A nanobody against an AraC family transcriptional regulator

The target, an AraC family transcriptional regulator from Pseudomonadota, possibly a single domain of it: MSPLLRELIRAFGALPAEYDEQGPGGRLAAVLLDQVAAAPTLGLMLPLPQEPRLRQICEALEAEPDSREGLAAWSARLGCTERTLARLFRQHTGLNFRLWRQRLRLISALPLLEAGERVTDVAIACGYDSVSAFIASFREHFGATPGEFAGERGMGE

The starting nanobody: QVQLVESGGGLVQAGGSLKVSCAASGRLFFLYHMAWFRQAPGKEREFVSGILWTGKTYYADSVKGRFTISRDNTKNTVSLQMDSLKPEDTAVYYCAAMPGSFRNLRDPGDYDYWGQGTQVTVSS

Here is the predicted structure of the unmutated complex.
Amino acid sequence: MSPLLRELIRAFGALPAEYDEQGPGGRLAAVLLDQVAAAPTLGLMLPLPQEPRLRQICEALEAEPDSREGLAAWSARLGCTERTLARLFRQHTGLNFRLWRQRLRLISALPLLEAGERVTDVAIACGYDSVSAFIASFREHFGATPGEFAGERGMGE
Amino acid sequence: QVQLVESGGGLVQAGGSLKVSCAASGRLFFLYHMAWFRQAPGKEREFVSGILWTGKTYYADSVKGRFTISRDNTKNTVSLQMDSLKPEDTAVYYCAAMPGSFRNLRDPGDYDYWGQGTQVTVSS
Repeated sequence: MSPLLRELIRAFGALPAEYDEQGPGGRLAAVLLDQVAAAPTLGLMLPLPQEPRLRQICEALEAEPDSREGLAAWSARLGCTERTLARLFRQHTGLNFRLWRQRLRLISALPLLEAGERVTDVAIACGYDSVSAFIASFREHFGATPGEFAGERGMGE
Repeated sequence: QVQLVESGGGLVQAGGSLKVSCAASGRLFFLYHMAWFRQAPGKEREFVSGILWTGKTYYADSVKGRFTISRDNTKNTVSLQMDSLKPEDTAVYYCAAMPGSFRNLRDPGDYDYWGQGTQVTVSS
């Protein structure tokens, strides 16, 4: 979990739909964005492994976050066991594959939500089968709903 | 919203080097995939190079080894260093952006935001 990214999400969610970028809330958001944009901080948001087989998997997911291919498909393609890939994922990222993919998908949703895309469309684009599952995962990971991040009131609790 | 402005284009001799840059606006720039496309007169816009928000780079075969894409998330810029330039590299170069959920990095139809382009001319 990236505490900095949580604070960014909370700062965006606390701002009104039309907010003063020069005001205290806008300045806080700008400082948080600068901190998140630094390259070492990006690694804290999503650990990017250097192991060659893991990089192939992660790069494919980075390009297509909604991919449903699991470690079984990748183990066959890479010529190693699923157990080996699972161990390497934990060793090199500190996350299992499911959590790593979930985090990637949720991070990928942020610019779509900021751009004003509908939550239902964002959930689909990020590979979720249902909007409810997307909202639950988003809230569990970021501490706010997609609607709170996008600045919508009354999206449900 | 993301707005993109290219700069650094110009005239250069074959074998020379040129760097084009793209200044991006937007609070979540660091989560966008970025790319350079180019279009010569009478030809379709073609993929040149791309960089994911995670830093992974891609190149068209015609420019591999000669061009280097990079991004600076603190300055909200993407750059394309073009070395060993050839007359066939002459084109308008466009910066493009998409949210980090795109399916085809090389397809211009998948990019939501575009700059106005900068001209690169390579003379023999």

The site is largely helical. The binder's CDR1 loop meets nonpolar target residues, including Phe12, Leu33, Val36, Leu42, Ile107, Leu110 and Pro111. CDR2 and CDR3 reach an acidic stretch from Glu59 to Asp66. Residues are numbered sequentially along each chain, not by an antibody scheme.

All structures and effects on binding described here come from computation, not experiment. Each trial alters the working design, the best one so far.

Trial 1 changes Arg27 to His in CDR1, and predicted binding deteriorates sharply. The arginine lies against the target's Phe12, Tyr19 and Leu33, hydrogen bonds to Tyr19 and forms a salt bridge with Glu114. Histidine is shorter and mostly uncharged, so it probably cannot do all these jobs. The variant has no reliable placement on the target.

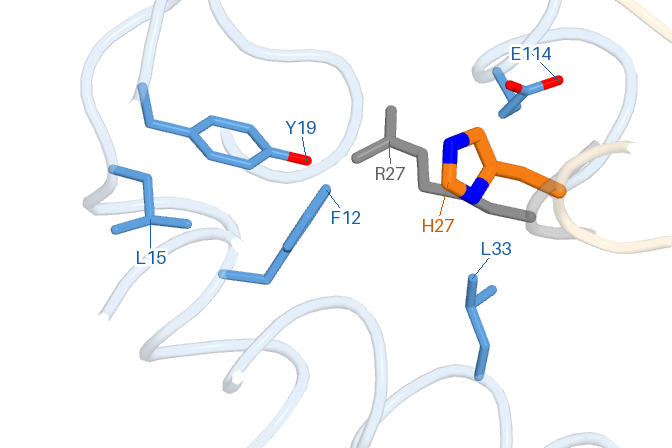
Arg27 to His near the target's Phe12, Tyr19, Leu33 and Glu114, with the old side chain gray, the new one orange and target residues blue. Throughout, dashed lines are the polar contacts of just the one model drawn; the discussion ignores those that don't recur across predictions.

Trial 2 combines Arg27 to Gly, Leu28 to Ile and Gly100 to Leu, and the binder is predicted to bind much more loosely. Glycine removes the arginine's side chain, isoleucine reshapes a residue resting on the target's Leu110, Pro111 and Glu114, and leucine adds bulk where CDR3 grazes the surface. Losing arginine is a plausible cause, given trial 1, but the changes are not separated.

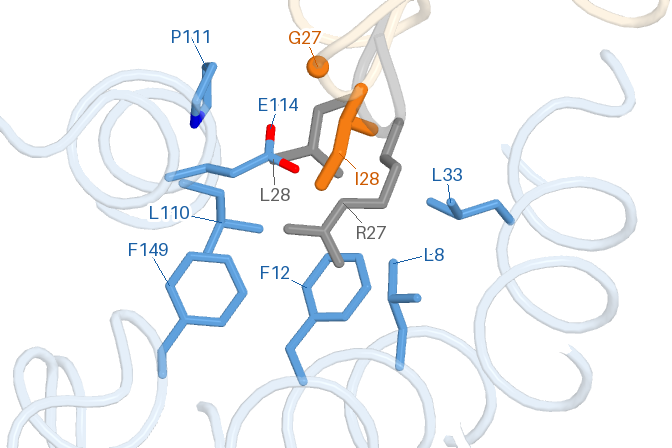
Leu28 to Ile and Arg27 to Gly, overlaid on the earlier complex near the target's Phe12, Leu110 and Glu114.

When trial 3 introduces Leu28 to Asn, Phe30 to Ile and Leu31 to Trp, predicted binding is weakened. The original CDR1 side chains cover nonpolar surface: Phe30 touches the target's Leu33, Val36, Ala37, Leu42 and Met45, and Leu31 touches Ile107, Leu110 and Pro111. Making one residue polar, one smaller and one larger may spoil the fit, though the new contacts are uncertain.

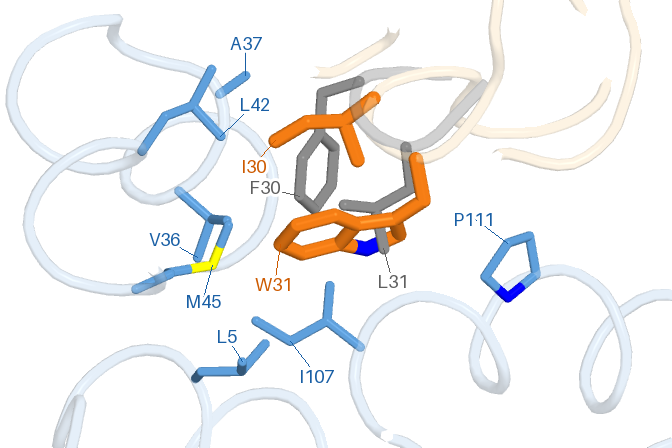
Leu31 to Trp and Phe30 to Ile, overlaid on the earlier complex near the target's Val36, Leu42 and Ile107.

In trial 4, Tyr111 to Gln in the binder's CDR3 probably enhances recognition of the target, according to the model. Neither side chain makes a lasting contact. Elsewhere, the binder's Phe102 gains the target's Ala125, Phe30 loses Ala37, and Arg27 comes near the similarly charged Arg153. These shifts do not clearly explain the gain, which may arise through loop shape. Gln111 enters the working design.

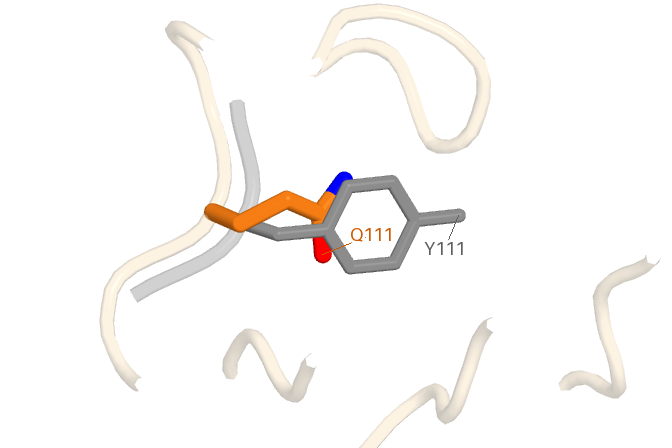
The binder's Tyr111 to Gln, with no target residue close enough to draw.

Trial 5 makes Phe30 to Tyr, Trp53 to Lys and Phe102 to Ile, and predicted binding falls steeply, leaving no dependable model of the complex. Tyrosine brings a hydroxyl to nonpolar surface, and lysine puts a charge where tryptophan covers the target's Leu46 and Ile107. Isoleucine replaces a ring lying against Pro65, Asp66, Ala125 and Cys126. Any of these could contribute.

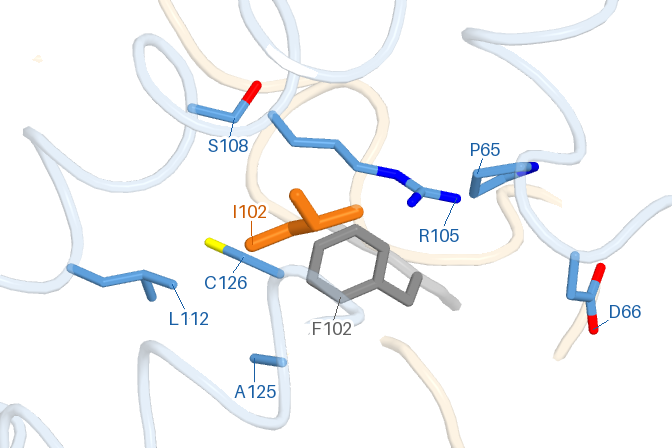
Phe102 to Ile near the target's Pro65, Asp66, Ala125 and Cys126.

With Pro99 to Ala in trial 6, the binder is expected to hold the target more loosely. Alanine keeps the CDR3 contacts with the target's Pro111 and Leu112, but the binder shifts. It gains contacts, including a hydrogen bond from Tyr32 to the backbone of Pro111, while Phe30 loses Met45 and Thr54 no longer rests against Glu62. Proline's rigidity may help position this version of the loop.

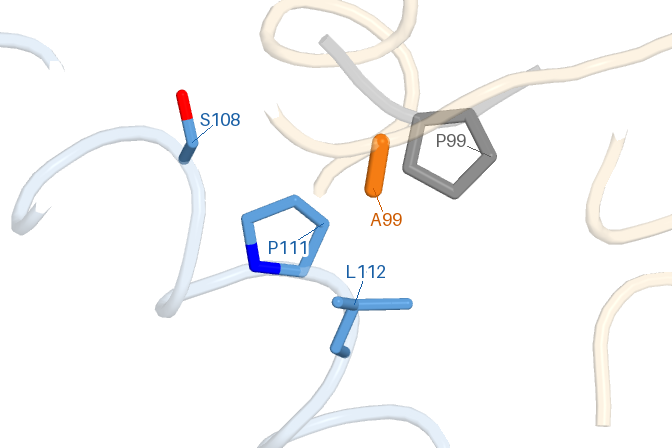
Pro99 to Ala near the target's Ser108, Pro111 and Leu112.

When trial 7 introduces Asp110 to Ser into the binder's CDR3, modelled binding is greatly weakened. Neither residue consistently touches the target, and the only contact gained is between the binder's Trp53 and the target's Leu42. The contacts do not explain the loss; aspartate may support the loop itself.

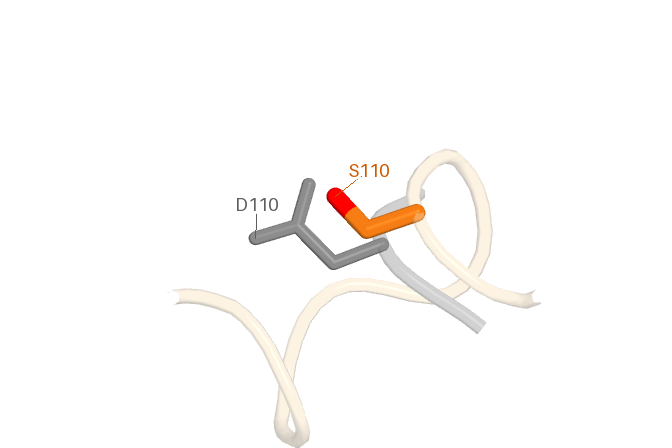
The binder's Asp110 to Ser, with no target residue near enough to show.

In trial 8, Leu31 to Ile, Lys56 to Asn and Phe102 to Val are predicted to impair recognition severely. Asparagine cannot keep the salt bridge from CDR2 to the target's Glu59. Isoleucine and valine branch close to the backbone, which may alter the fit beside Ile107 and Pro65, respectively. Without a trustworthy complex or separate variants, the cause stays open.

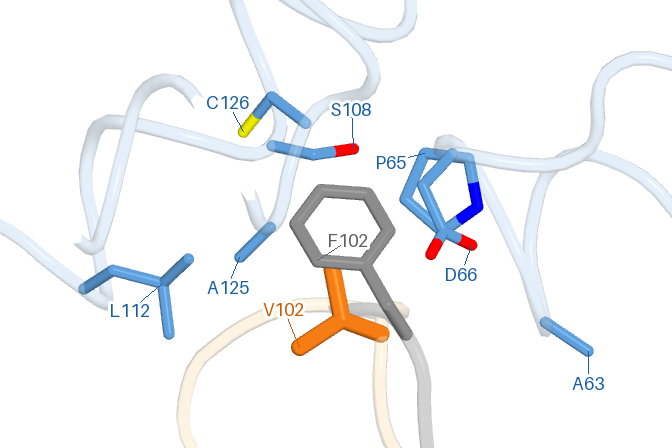
Phe102 to Val near the target's Pro65, Asp66 and Ala125.

Trial 9 brings together Leu28 to Ser, Leu52 to Arg and Thr54 to Glu, and computed binding deteriorates greatly. In the working design, Leu52 lies against the target's Glu62 and Ala63, and Thr54 hydrogen bonds to Glu62. A glutamate there could repel Glu62, arginine may crowd it, and serine gives up nonpolar surface beside Leu110. The variant's position is too uncertain to check these ideas.

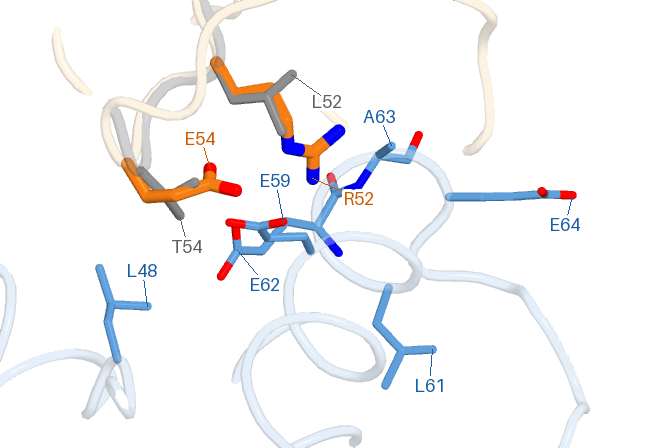
Thr54 to Glu and Leu52 to Arg, overlaid on the earlier complex near the target's Leu48, Glu62 and Ala63.

With Arg27 to Lys, Tyr32 to Phe and Tyr58 to Glu in trial 10, the binder is predicted to bind far less tightly. Lysine keeps the charge but lacks arginine's broad, flat tip. Phenylalanine removes a hydroxyl from the ring touching the target's Pro111, and glutamate adds negative charge near Glu59. No credible complex emerges to tell these effects apart.

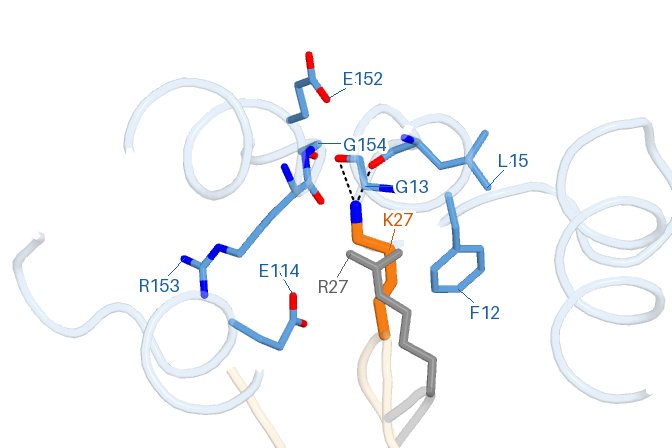
Arg27 to Lys near the target's Phe12, Glu114 and Arg153.

When trial 11 introduces Tyr58 to Arg, Gly100 to His and Tyr113 to Leu, predicted binding is much weakened. Both tyrosines only brush the target, whereas the backbone of Gly100 hydrogen bonds to the target's Ser108. A side chain may not fit there, consistent with trial 2, although neither trial isolates it or yields a reliable placement.

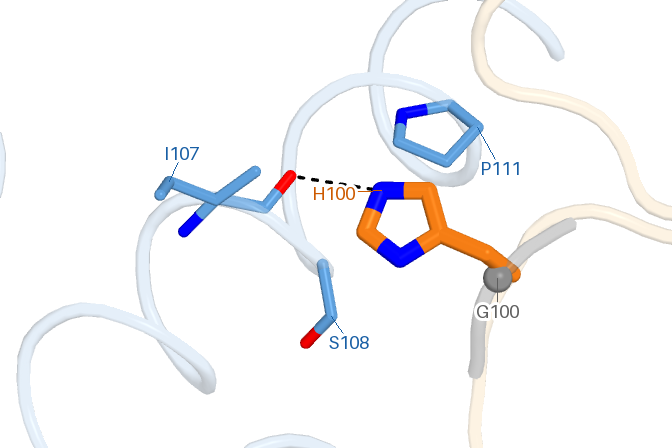
Gly100 to His near the target's Ile107, Ser108 and Pro111.

In trial 12, the model suggests that Thr54 to Ser strongly impairs recognition. Serine still hydrogen bonds to the target's Glu62, and the binder's Trp53 gains a hydrogen bond to it too. However, position 54 no longer nestles against Leu48 and Glu62, and in CDR1, Leu28 loses Phe12. Threonine's methyl group may help seat the binder in a way that extra hydrogen bonds cannot replace.

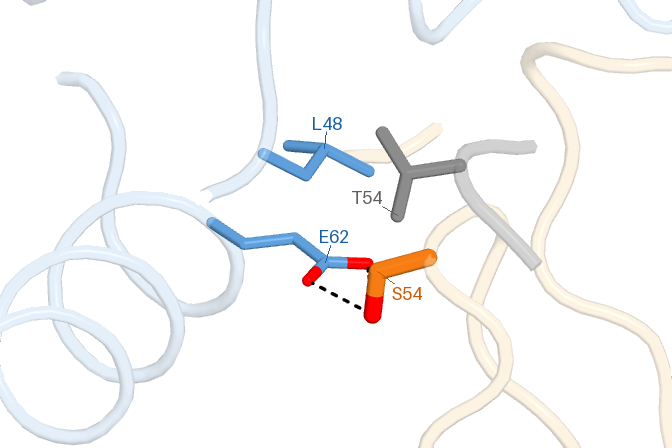
Thr54 to Ser near the target's Leu48 and Glu62.

Trial 13 changes Ser101 to Tyr, and predicted binding drops sharply. The small CDR3 serine touches the target's Leu112. A large ring may be too bulky here, though the variant cannot be placed with confidence.

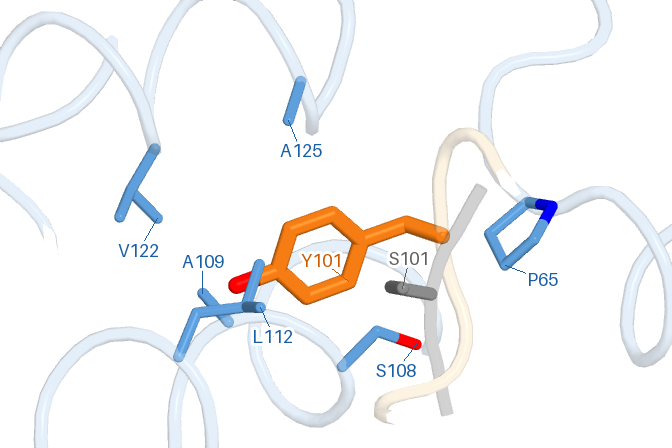
Ser101 to Tyr, overlaid on the earlier complex near the target's Pro65, Ser108 and Leu112.

With Lys56 to Arg, Pro99 to Ala and Phe102 to Ala in trial 14, the binder is predicted to bind much more tightly. Arg56 still touches the target's Glu59 and remains near Arg55, but its salt bridge moves to Glu62. Ala99 retains Pro111 and Leu112. Ala102 gives up the ring's contacts and settles against Ala63, whose backbone now hydrogen bonds with the binder's Ser101, Ala102 and Arg103, while Gly100 loses its bond to Ser108.

Removing the ring may let CDR3 lie along the target's backbone, but no single change can be credited. Pro99 to Ala was unfavorable alone, so its effect probably depends on its partners, or they outweigh it. All three changes join the working design.

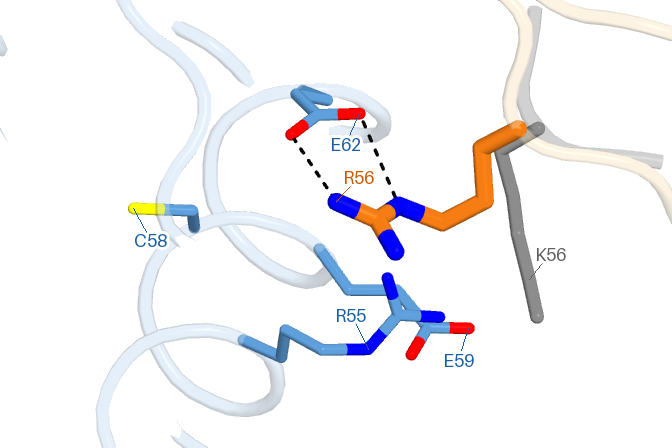
Lys56 to Arg near the target's Arg55, Glu59 and Glu62.

When trial 15 introduces Leu28 to Ser, Leu31 to Asn and Thr54 to Gly, modelled binding is severely weakened, with no convincing complex. Polar side chains replace the leucines covering the target's Leu110, and glycine removes the hydroxyl available to Glu62. Losses in both CDR1 and CDR2 probably contribute.

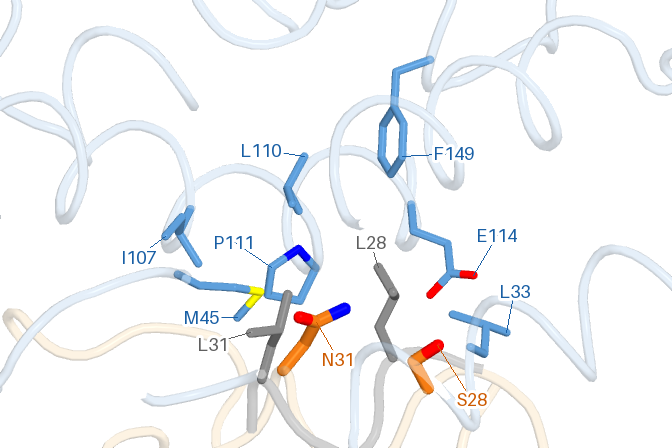
Leu31 to Asn and Leu28 to Ser, overlaid on the earlier complex near the target's Ile107, Leu110 and Pro111.

The best design is that of trial 14, carrying Lys56 to Arg, Pro99 to Ala, Phe102 to Ala and Tyr111 to Gln. Its interface is modelled with confidence, and its predicted binding is far better than at the start.

Its sequence: QVQLVESGGGLVQAGGSLKVSCAASGRLFFLYHMAWFRQAPGKEREFVSGILWTGRTYYADSVKGRFTISRDNTKNTVSLQMDSLKPEDTAVYYCAAMAGSARNLRDPGDQDYWGQGTQVTVSS

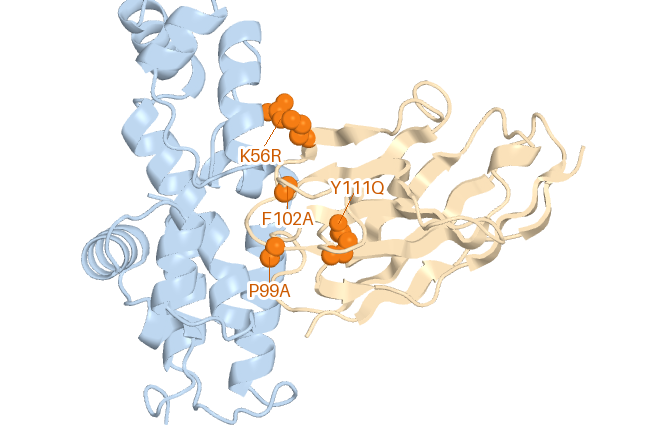
The final complex, with the target pale blue, the binder pale orange and side chains that differ from the start as orange spheres.

For this target, the predictions favor a binder with arginine at 27, spanning the target's Phe12, Tyr19 and Leu33 and pairing with Glu114. They favor Leu28, Phe30, Leu31 and Trp53 over the nonpolar surface, though these were changed only in combinations. At the acidic stretch, they favor threonine at 54 bonding to Glu62, with Arg56 pairing with Glu62 and Arg103 with Glu64 and Asp66. In CDR3, they favor small residues from 99 to 102, taken as a set that approaches the target's Ala63, along with the binder's Asp110 and Gln111, which appear to act indirectly.

The changes to avoid, by the same predictions, are shortening Arg27, trimming Thr54, enlarging Ser101 and swapping Asp110 for serine. Less certainly, they include bulk at 100, polar side chains on the nonpolar surface and negative charge facing Glu59 or Glu62.